Mutations in a nanobody against a Paenibacillus DUF7674 family protein

Target, the Paenibacillus DUF7674 family protein: MPEIIKLLSENRNNKLLESIFDYFEEVSNCKDDHLINSIFSVAVLEILGNDEKILRAAQEYMGPKTMQLQLEADRGLGRIR

Starting nanobody, numbered sequentially along its chain: EVQLVESGGGLVQPGGSLRLSCAASGVTFGIYAWGWFRQAPGKGREFVATHEDYGDEERTNYADSVKGRFTISRDNAGNSVYLQMNSLRAEDTAVYYCLFWVRRPGSPGRYTQYWGQGTQVTVSS

A model of the two together, with the target as the first chain:
Amino acid sequence: MPEIIKLLSENRNNKLLESIFDYFEEVSNCKDDHLINSIFSVAVLEILGNDEKILRAAQEYMGPKTMQLQLEADRGLGRIR
Amino acid sequence: EVQLVESGGGLVQPGGSLRLSCAASGVTFGIYAWGWFRQAPGKGREFVATHEDYGDEERTNYADSVKGRFTISRDNAGNSVYLQMNSLRAEDTAVYYCLFWVRRPGSPGRYTQYWGQGTQVTVSS
């Protein structure tokens, strides 16, 4: 995650970020609720939500399901944006 | 210029129905997905429903709180999306936002989101 955060902080088009977030959309559409709730949400979605500037940059790469899960993670943490 | 026009909000009694509409204009890229989100006073934005179209497959997703009561649909002839809301409850009171995703030309993995201005739905006896 630190490398992804660094790339997002640069706020410019990045083919590596495009590939990463395409993969994140595949994970977000996975039917395994344990993977989503225990691993992806904690390791990715909560970390992306720690900084509003990072989150805004990440949203430019998010597909619909990843965005849904990100908003759910924010509400689960009590974050109001 | 891209424009989103939301309509269909208003005041309704508990148990009533409303149909929200959202029409996009000025879109030069293919619309890949539509969504509805809502925000109640003093709360964060909440996911309501999405509709994705992959050409040979449609996917819809709903928040648990609205499953069985709300239906998302799109107009195949135009750039519009709808949210049919039945059996409305006081907790559905919120500003409802539509949005859509397009794939950017030349960057197939990057999505651009366009948000509407919001339409108020109030459910009160």
């Amino acid at each position: 995650m630190p490398e992804i955060i660094k790339l997002l902080s640069e706020n410019r088009n990045n083919k590596l970020l495009e590939s990463i977030f395409d993969y994140f959309e595949e994970v977000s559409n996975c039917k395994d609720d344990h993977l989503i709730n225990s691993i992806f949400s904690v390791a990715v979605l909560e970390i992306l939500g720690n900084d509003e500037k990072i989150l805004r940059a990440a949203q430019e790469y998010m597909g619909p399901k990843t965005m849904q899960l990100q908003l759910e993670a924010d509400r689960g943490l009590g974050r109001i944006r | 210029e891209v424009q989103l026009v939301e309509s269909g909000g208003g005041l309704v009694q508990p148990g009533g129905s409303l149909r929200l509409s959202c029409a996009a204009s000025g879109v030069t890229f293919g619309i890949y997905a539509w969504g509805w989100f809502r925000q109640a006073p003093g709360k964060g934005r909440e996911f309501v429903a999405t509709h994705e179209d992959y050409g040979d497959e449609e996917r819809t997703n709903y928040a648990d709180s609205v499953k069985g009561r709300f239906t998302i649909s799109r107009d195949n002839a135009g750039n519009s999306v709808y949210l049919q809301m039945n059996s409305l409850r006081a907790e559905d009171t919120a500003v409802y936002y539509c949005l859509f995703w397009v794939r950017r030309p030349g960057s197939p993995g990057r999505y651009t989101q366009y948000w509407g201005q919001g339409t108020q739905v109030t459910v009160s006896s």

All structures and outcomes here are computed predictions, not experimental measurements.

Design 1. W101M/R110H changes two CDR3 residues. Trp101 hydrogen-bonds to the target's Met62 backbone and lies against Gly63, Pro64 and Met67, while Arg110 rests on target Glu18. Given these mutations, the model expects diminished binding, and the starting nanobody remains the incumbent. No reliable pose emerges. Losing the broad indole ring is a plausible cause, though the two effects cannot be separated.

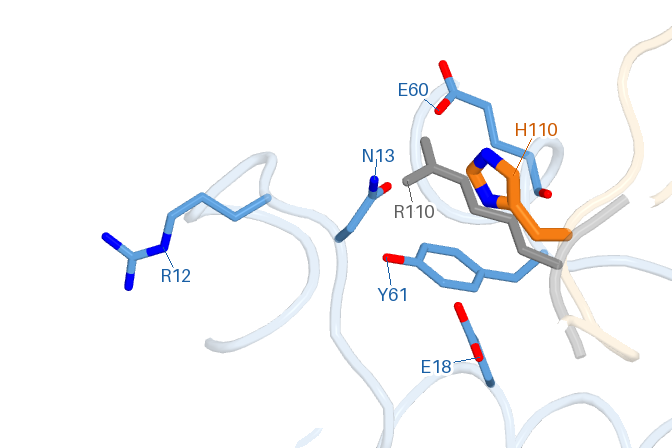
R110H near target Glu18, Glu60 and Tyr61, with the old side chain gray, the new one orange and target residues blue. These views use one predicted model apiece and draw its polar contacts as dashes; the text follows the consensus of the predictions, so the two can differ.

Design 2. Y32W enlarges a CDR1 ring that touches target Pro64. In this model, the nanobody appears about as good at binding as before, and the incumbent stays. Tryptophan meets the same proline, suggesting that either aromatic ring covers the available surface.

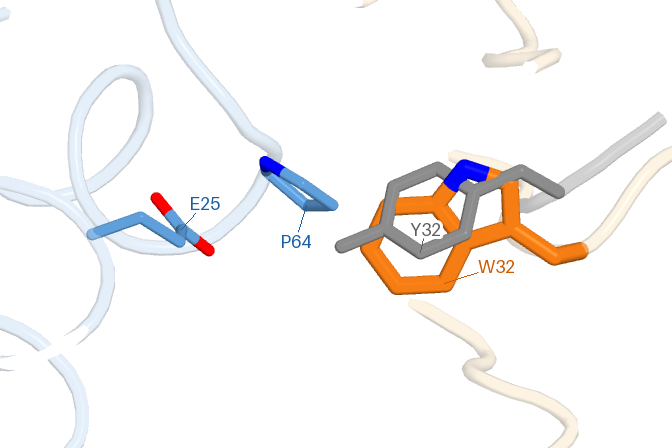
Y32W with target Glu25 and Pro64.

Design 3. A33Y/E52V/Q113S spans all three CDRs. Ala33 and Glu52 both touch target Pro64, with Glu52 also near the like-charged Glu25, and Gln113 hydrogen-bonds to the target's Gln59 backbone. This variant is predicted to bind more loosely and is set aside. The model cannot place it with confidence. Tyrosine may crowd the proline, or serine may fall short of the backbone.

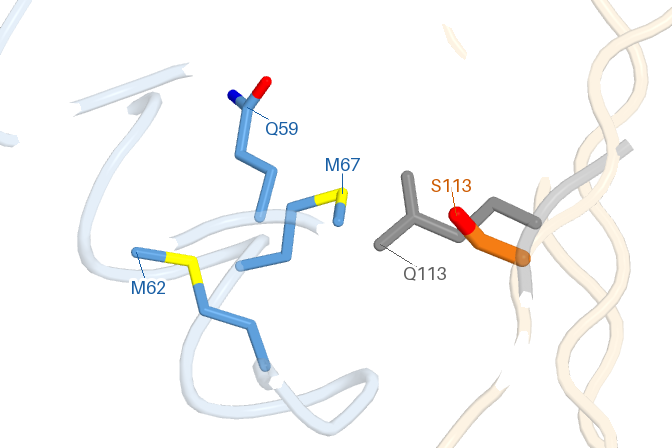
Q113S with target Gln59, Met62 and Met67.

Design 4. R110I removes the CDR3 charge beside target Glu18. The predicted outcome is essentially no change in affinity, so arginine is retained. Isoleucine only grazes target Glu18 and Asp22, which implies that the arginine contributes little at this stage.

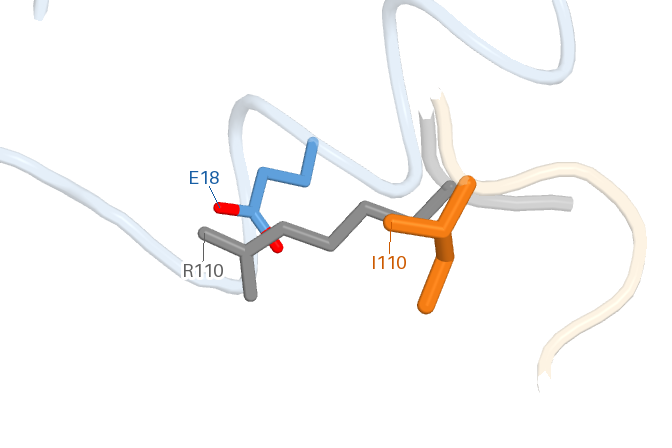
R110I beside target Glu18, with the old binder overlaid on the new pose.

Design 5. R59N/S107T/Y111L alters Arg59 in CDR2, which brushes target Asn29, and two CDR3 residues: Ser107, with no stable contact, and Tyr111, which rests on target Gly63. Given these mutations, expected binding is about the same, and none is kept. Asn59 makes no lasting contact, Thr107 skims target Glu18, and Leu111 lightly touches target Glu60, Gly63 and Pro64. These positions seem tolerant here, unless small effects cancel.

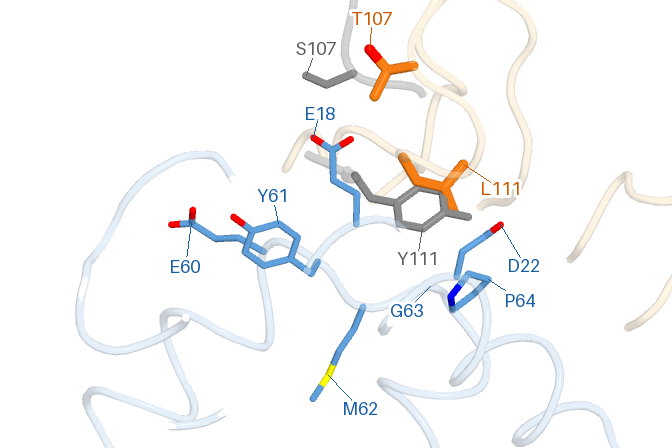
Y111L and S107T with target Glu18, Asp22 and the stretch from Glu60 to Pro64.

Design 6. E52Y/Y54R changes CDR2, where Glu52 sits by target Glu25 and Pro64, and Tyr54 has no steady partner. In this model, the pair leaves the nanobody far better at binding, and it becomes the incumbent. Tyr52 hydrogen-bonds to target Asn29 and packs against both it and Pro64. Arg54 forms a salt bridge with target Glu26 and also leans on Asn29. Elsewhere, binder Arg59, Asn61 and Arg103 engage the target's Asn29 backbone, Lys65 and Asp22, respectively. Exchanging repulsion for attraction along an acidic helix probably explains the gain.

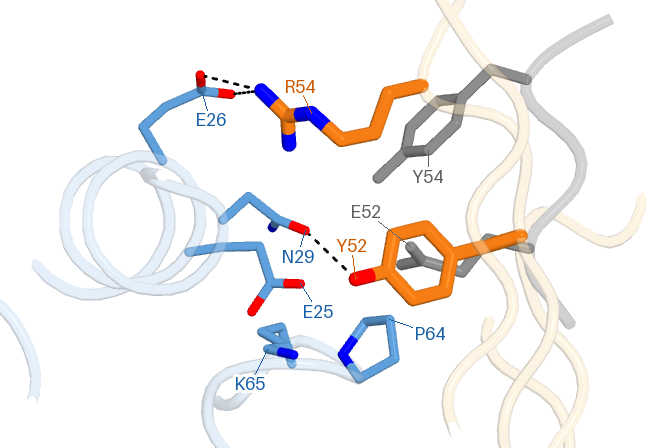
E52Y and Y54R with target Glu25, Glu26, Asn29, Pro64 and Lys65.

Design 7. A33E/Y52K/R110K replaces Ala33, on target Pro64; Tyr52, on target Asn29 and Pro64; and Arg110, now salt-bridged to target Glu18. The variant is predicted to bind far more loosely and is dropped. No dependable pose is found. Placing two charged side chains where small or aromatic ones covered the proline may be costly.

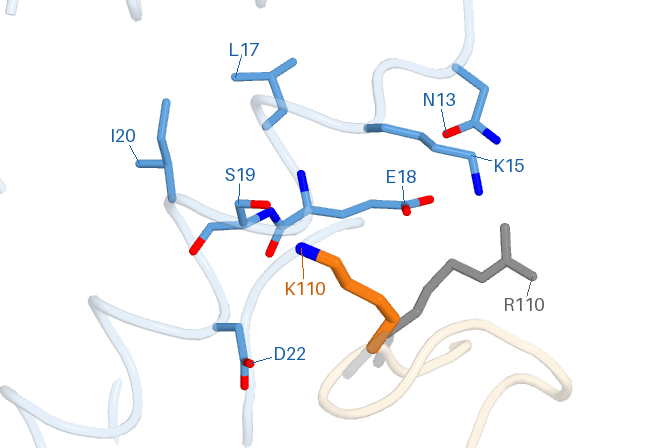
R110K near target Glu18, Ser19 and Asp22, with the variant overlaid on the earlier pose.

Design 8. F29D puts an acid in CDR1, replacing a phenylalanine with no stable target contact. The predicted outcome is a gain of affinity, making this the incumbent. Asp29 has no partner either. Binder Phe47, Thr50 and Arg104 gain contacts with target Leu71, Pro64 and Glu18, respectively, while others lapse, including binder Arg103's salt bridge to Asp22. The effect may be indirect, as the contacts offer no clear explanation.

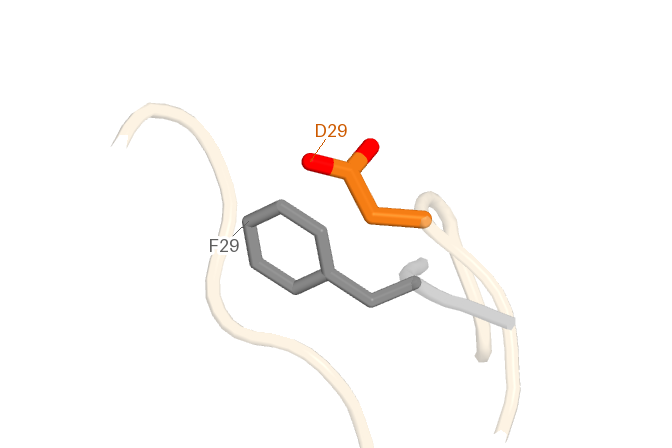
F29D, with no target residue close enough to be drawn.

Design 9. L99A/R110Y/Q113N changes three CDR3 residues. Leu99 grazes target Met67, and Arg110 forms salt bridges with target Glu18 and Asp22. Gln113 hydrogen-bonds to the target backbone at Gln59 and Met62 and touches Glu60. Given these mutations, the model expects improved binding, and all three are carried forward. Ala99 loses contact, Tyr110 lies against Glu18, and Asn113 keeps the Gln59 bond. Binder Trp101 regains target Met67, Arg103 regains Asp22 and framework Arg45 reaches Leu71, while the contacts gained in design 8 disappear. The loop may settle more comfortably, but no single mutation can be credited.

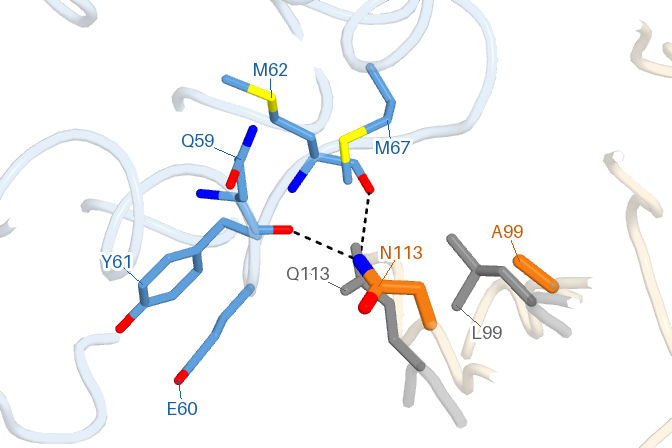
Q113N and L99A with target Gln59, Glu60, Tyr61, Met62 and Met67.

Design 10. R54T/G109L replaces the CDR2 arginine paired with target Glu26 and a CDR3 glycine that skims target Glu18 and Asp22. In this model, the nanobody appears far worse at binding, so the incumbent stands. Leu109 presses on Asp22, but Thr54 holds no contact. Binder Tyr52 and Arg59 lose contacts with target Asn29, and binder Glu57 loses its salt bridge to Lys31. Arg54 may anchor this whole CDR2 network, although leucine's bulk could also disturb it.

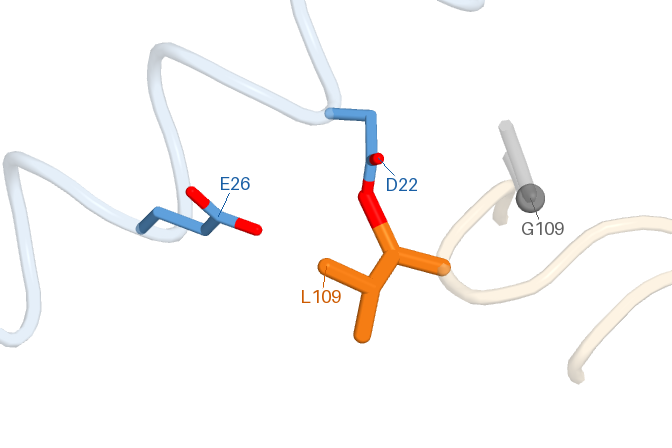
G109L with target Asp22 and Glu26.

Design 11. D53Y replaces a CDR2 aspartate that makes no lasting target contact. The variant is predicted to bind more tightly and becomes the incumbent. Tyr53 also lacks a steady partner, so contacts do not explain the gain. Removing negative charge from a loop facing an acidic helix is one possible reason.

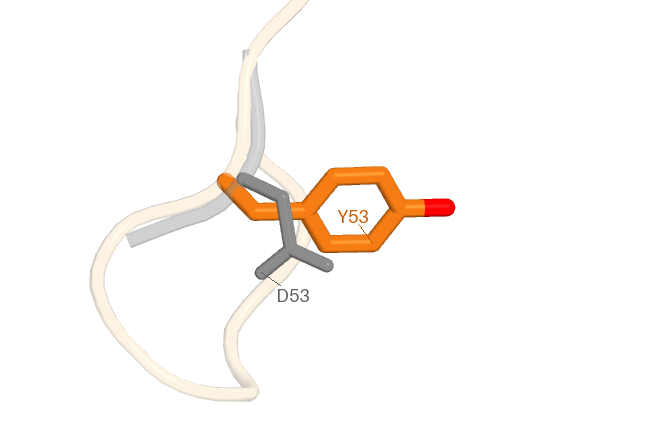
D53Y, with no target residue near enough to be shown.

Design 12. G109S/N113G alters CDR3 at Gly109, which brushes target Asp22, and Asn113, bonded to the target's Gln59 backbone. The predicted outcome is a loss of affinity, and neither mutation is kept. Ser109 only grazes target Glu18 and Asp22, and Gly113 loses the bond. Binder Arg104 picks up target Glu18 and Glu60, but binder Arg103 and Pro108 release Asp22. Moving the glycine plausibly reshapes the loop as well as costing a hydrogen bond.

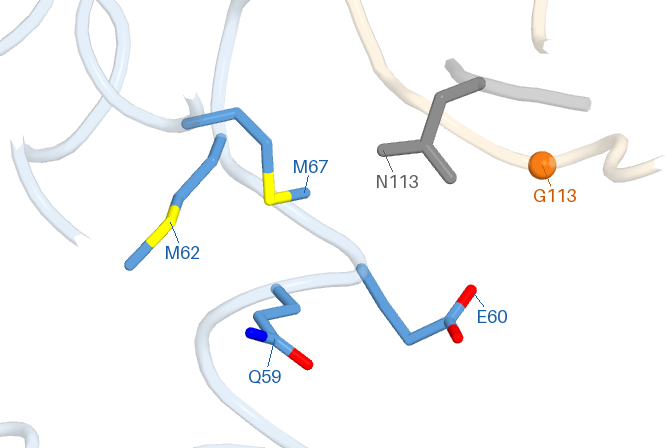
N113G with target Gln59, Glu60, Met62 and Met67.

Design 13. A33I/T50E/R103H changes Ala33 in CDR1, against target Pro64; Thr50 in CDR2, lightly touching target Pro64 and Gln68; and Arg103 in CDR3, paired with target Asp22. Given these mutations, expected binding is greatly diminished, and the incumbent holds. Ile33 still meets the proline and Glu50 skims it, but His103 makes no salt bridge. The pose shifts, with binder Tyr32 leaving Pro64 and Tyr52 leaving Asn29, despite new CDR3 contacts. Crowding around the proline and the lost charge pair may both contribute.

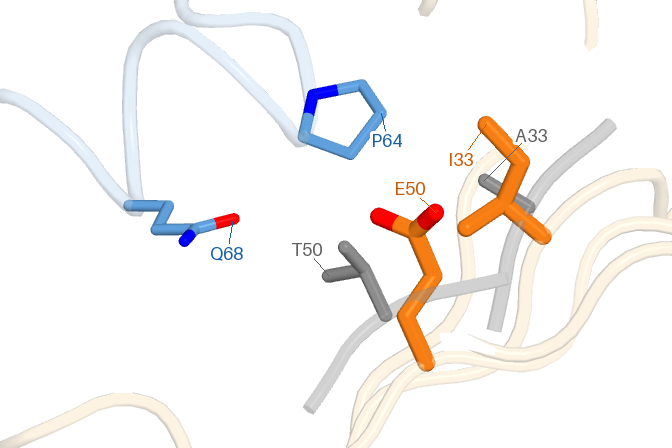
A33I and T50E with target Pro64 and Gln68.

Design 14. W101D/Y110R replaces two CDR3 rings: Trp101, spanning target Met62, Gly63, Pro64 and Met67, and Tyr110, on target Glu18. In this model, the pair leaves the nanobody far worse at binding and is discarded. The pose becomes uncertain. Because earlier incumbents accommodate Arg110, suspicion falls mainly on Asp101, a short, charged residue poorly suited to a largely nonpolar patch.

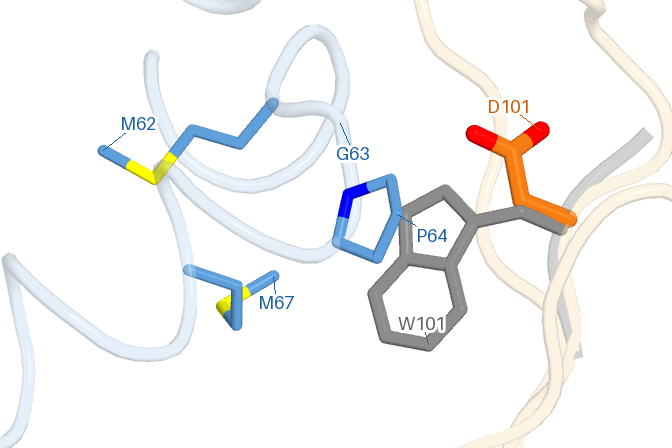
W101D with target Met62, Gly63, Pro64 and Met67, the variant overlaid on the earlier pose.

Design 15. Y110N exchanges the CDR3 ring on target Glu18 for a small amide. The variant is predicted to bind more loosely, so tyrosine stays. Asn110 still touches Glu18, but binder Pro108 loses target Ser19 and Asp22. Since arginine and isoleucine performed alike earlier, bulk that supports the loop may matter more here than charge.

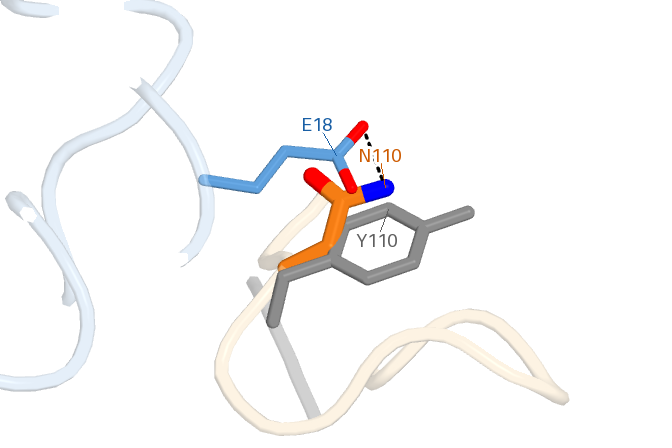
Y110N with target Glu18.

Design 16. Y52E restores the original CDR2 glutamate in place of the tyrosine on target Asn29 and Pro64. The predicted outcome is a large loss of affinity, and the incumbent is retained. Glu52 again faces target Glu25. Binder Glu57 loses target Lys31, Arg59 loses the Asn29 backbone, and Asn61 switches from Lys65 to Gln68. This single mutation shows that position 52 matters in its own right, probably through both ring packing and the avoidance of repulsion.

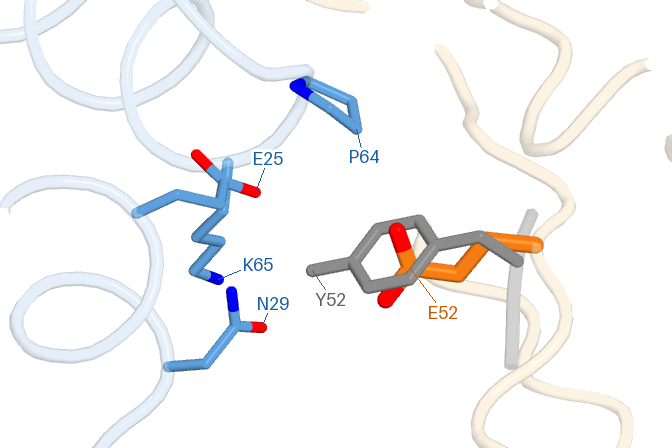
Y52E with target Glu25, Asn29, Pro64 and Lys65.

The best overall is design 11, which carries F29D/E52Y/D53Y/Y54R/L99A/R110Y/Q113N. It is predicted to bind far better than the starting nanobody, with a confidently modelled interface.

Final sequence: EVQLVESGGGLVQPGGSLRLSCAASGVTDGIYAWGWFRQAPGKGREFVATHYYRGDEERTNYADSVKGRFTISRDNAGNSVYLQMNSLRAEDTAVYYCAFWVRRPGSPGYYTNYWGQGTQVTVSS

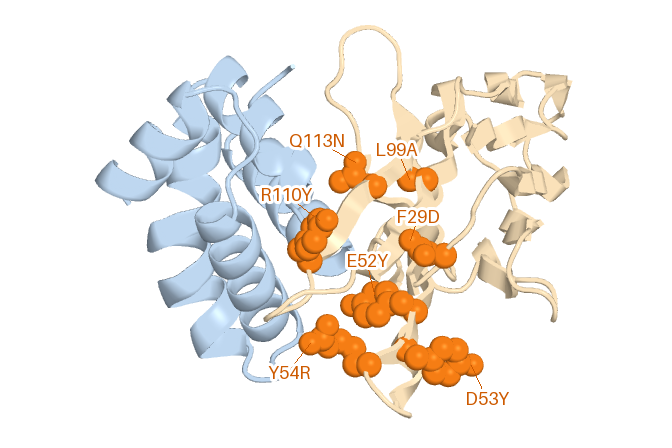
The final complex, with the target pale blue, the binder pale orange and side chains that differ from the start as orange spheres.

The predictions favor a binder that covers the target's Gly63, Pro64 and Met67 patch with tryptophan at 101, an aromatic ring at 32 and a small residue at 33. Framework Phe37, Arg45, Glu46, Phe47 and Trp115 extend that contact along the target helix from Met67 to Arg75, though none was varied.

Along the target's acidic helix, the model prefers tyrosine at 52 against Asn29, arginines at 54 and 103 opposite Glu26 and Asp22, and a bulky residue such as tyrosine at 110 against Glu18. It also appears to favor an amide at 113, bonding to the target's Gln59 backbone. Binder Asp29 and Tyr53 help without steady contact.

The clearest thing to avoid is an acid at 52, facing target Glu25. Replacing binder Trp101, Arg54, Arg103 or Gly109, or enlarging Ala33, also accompanies predicted losses, although that evidence comes only from combined mutations.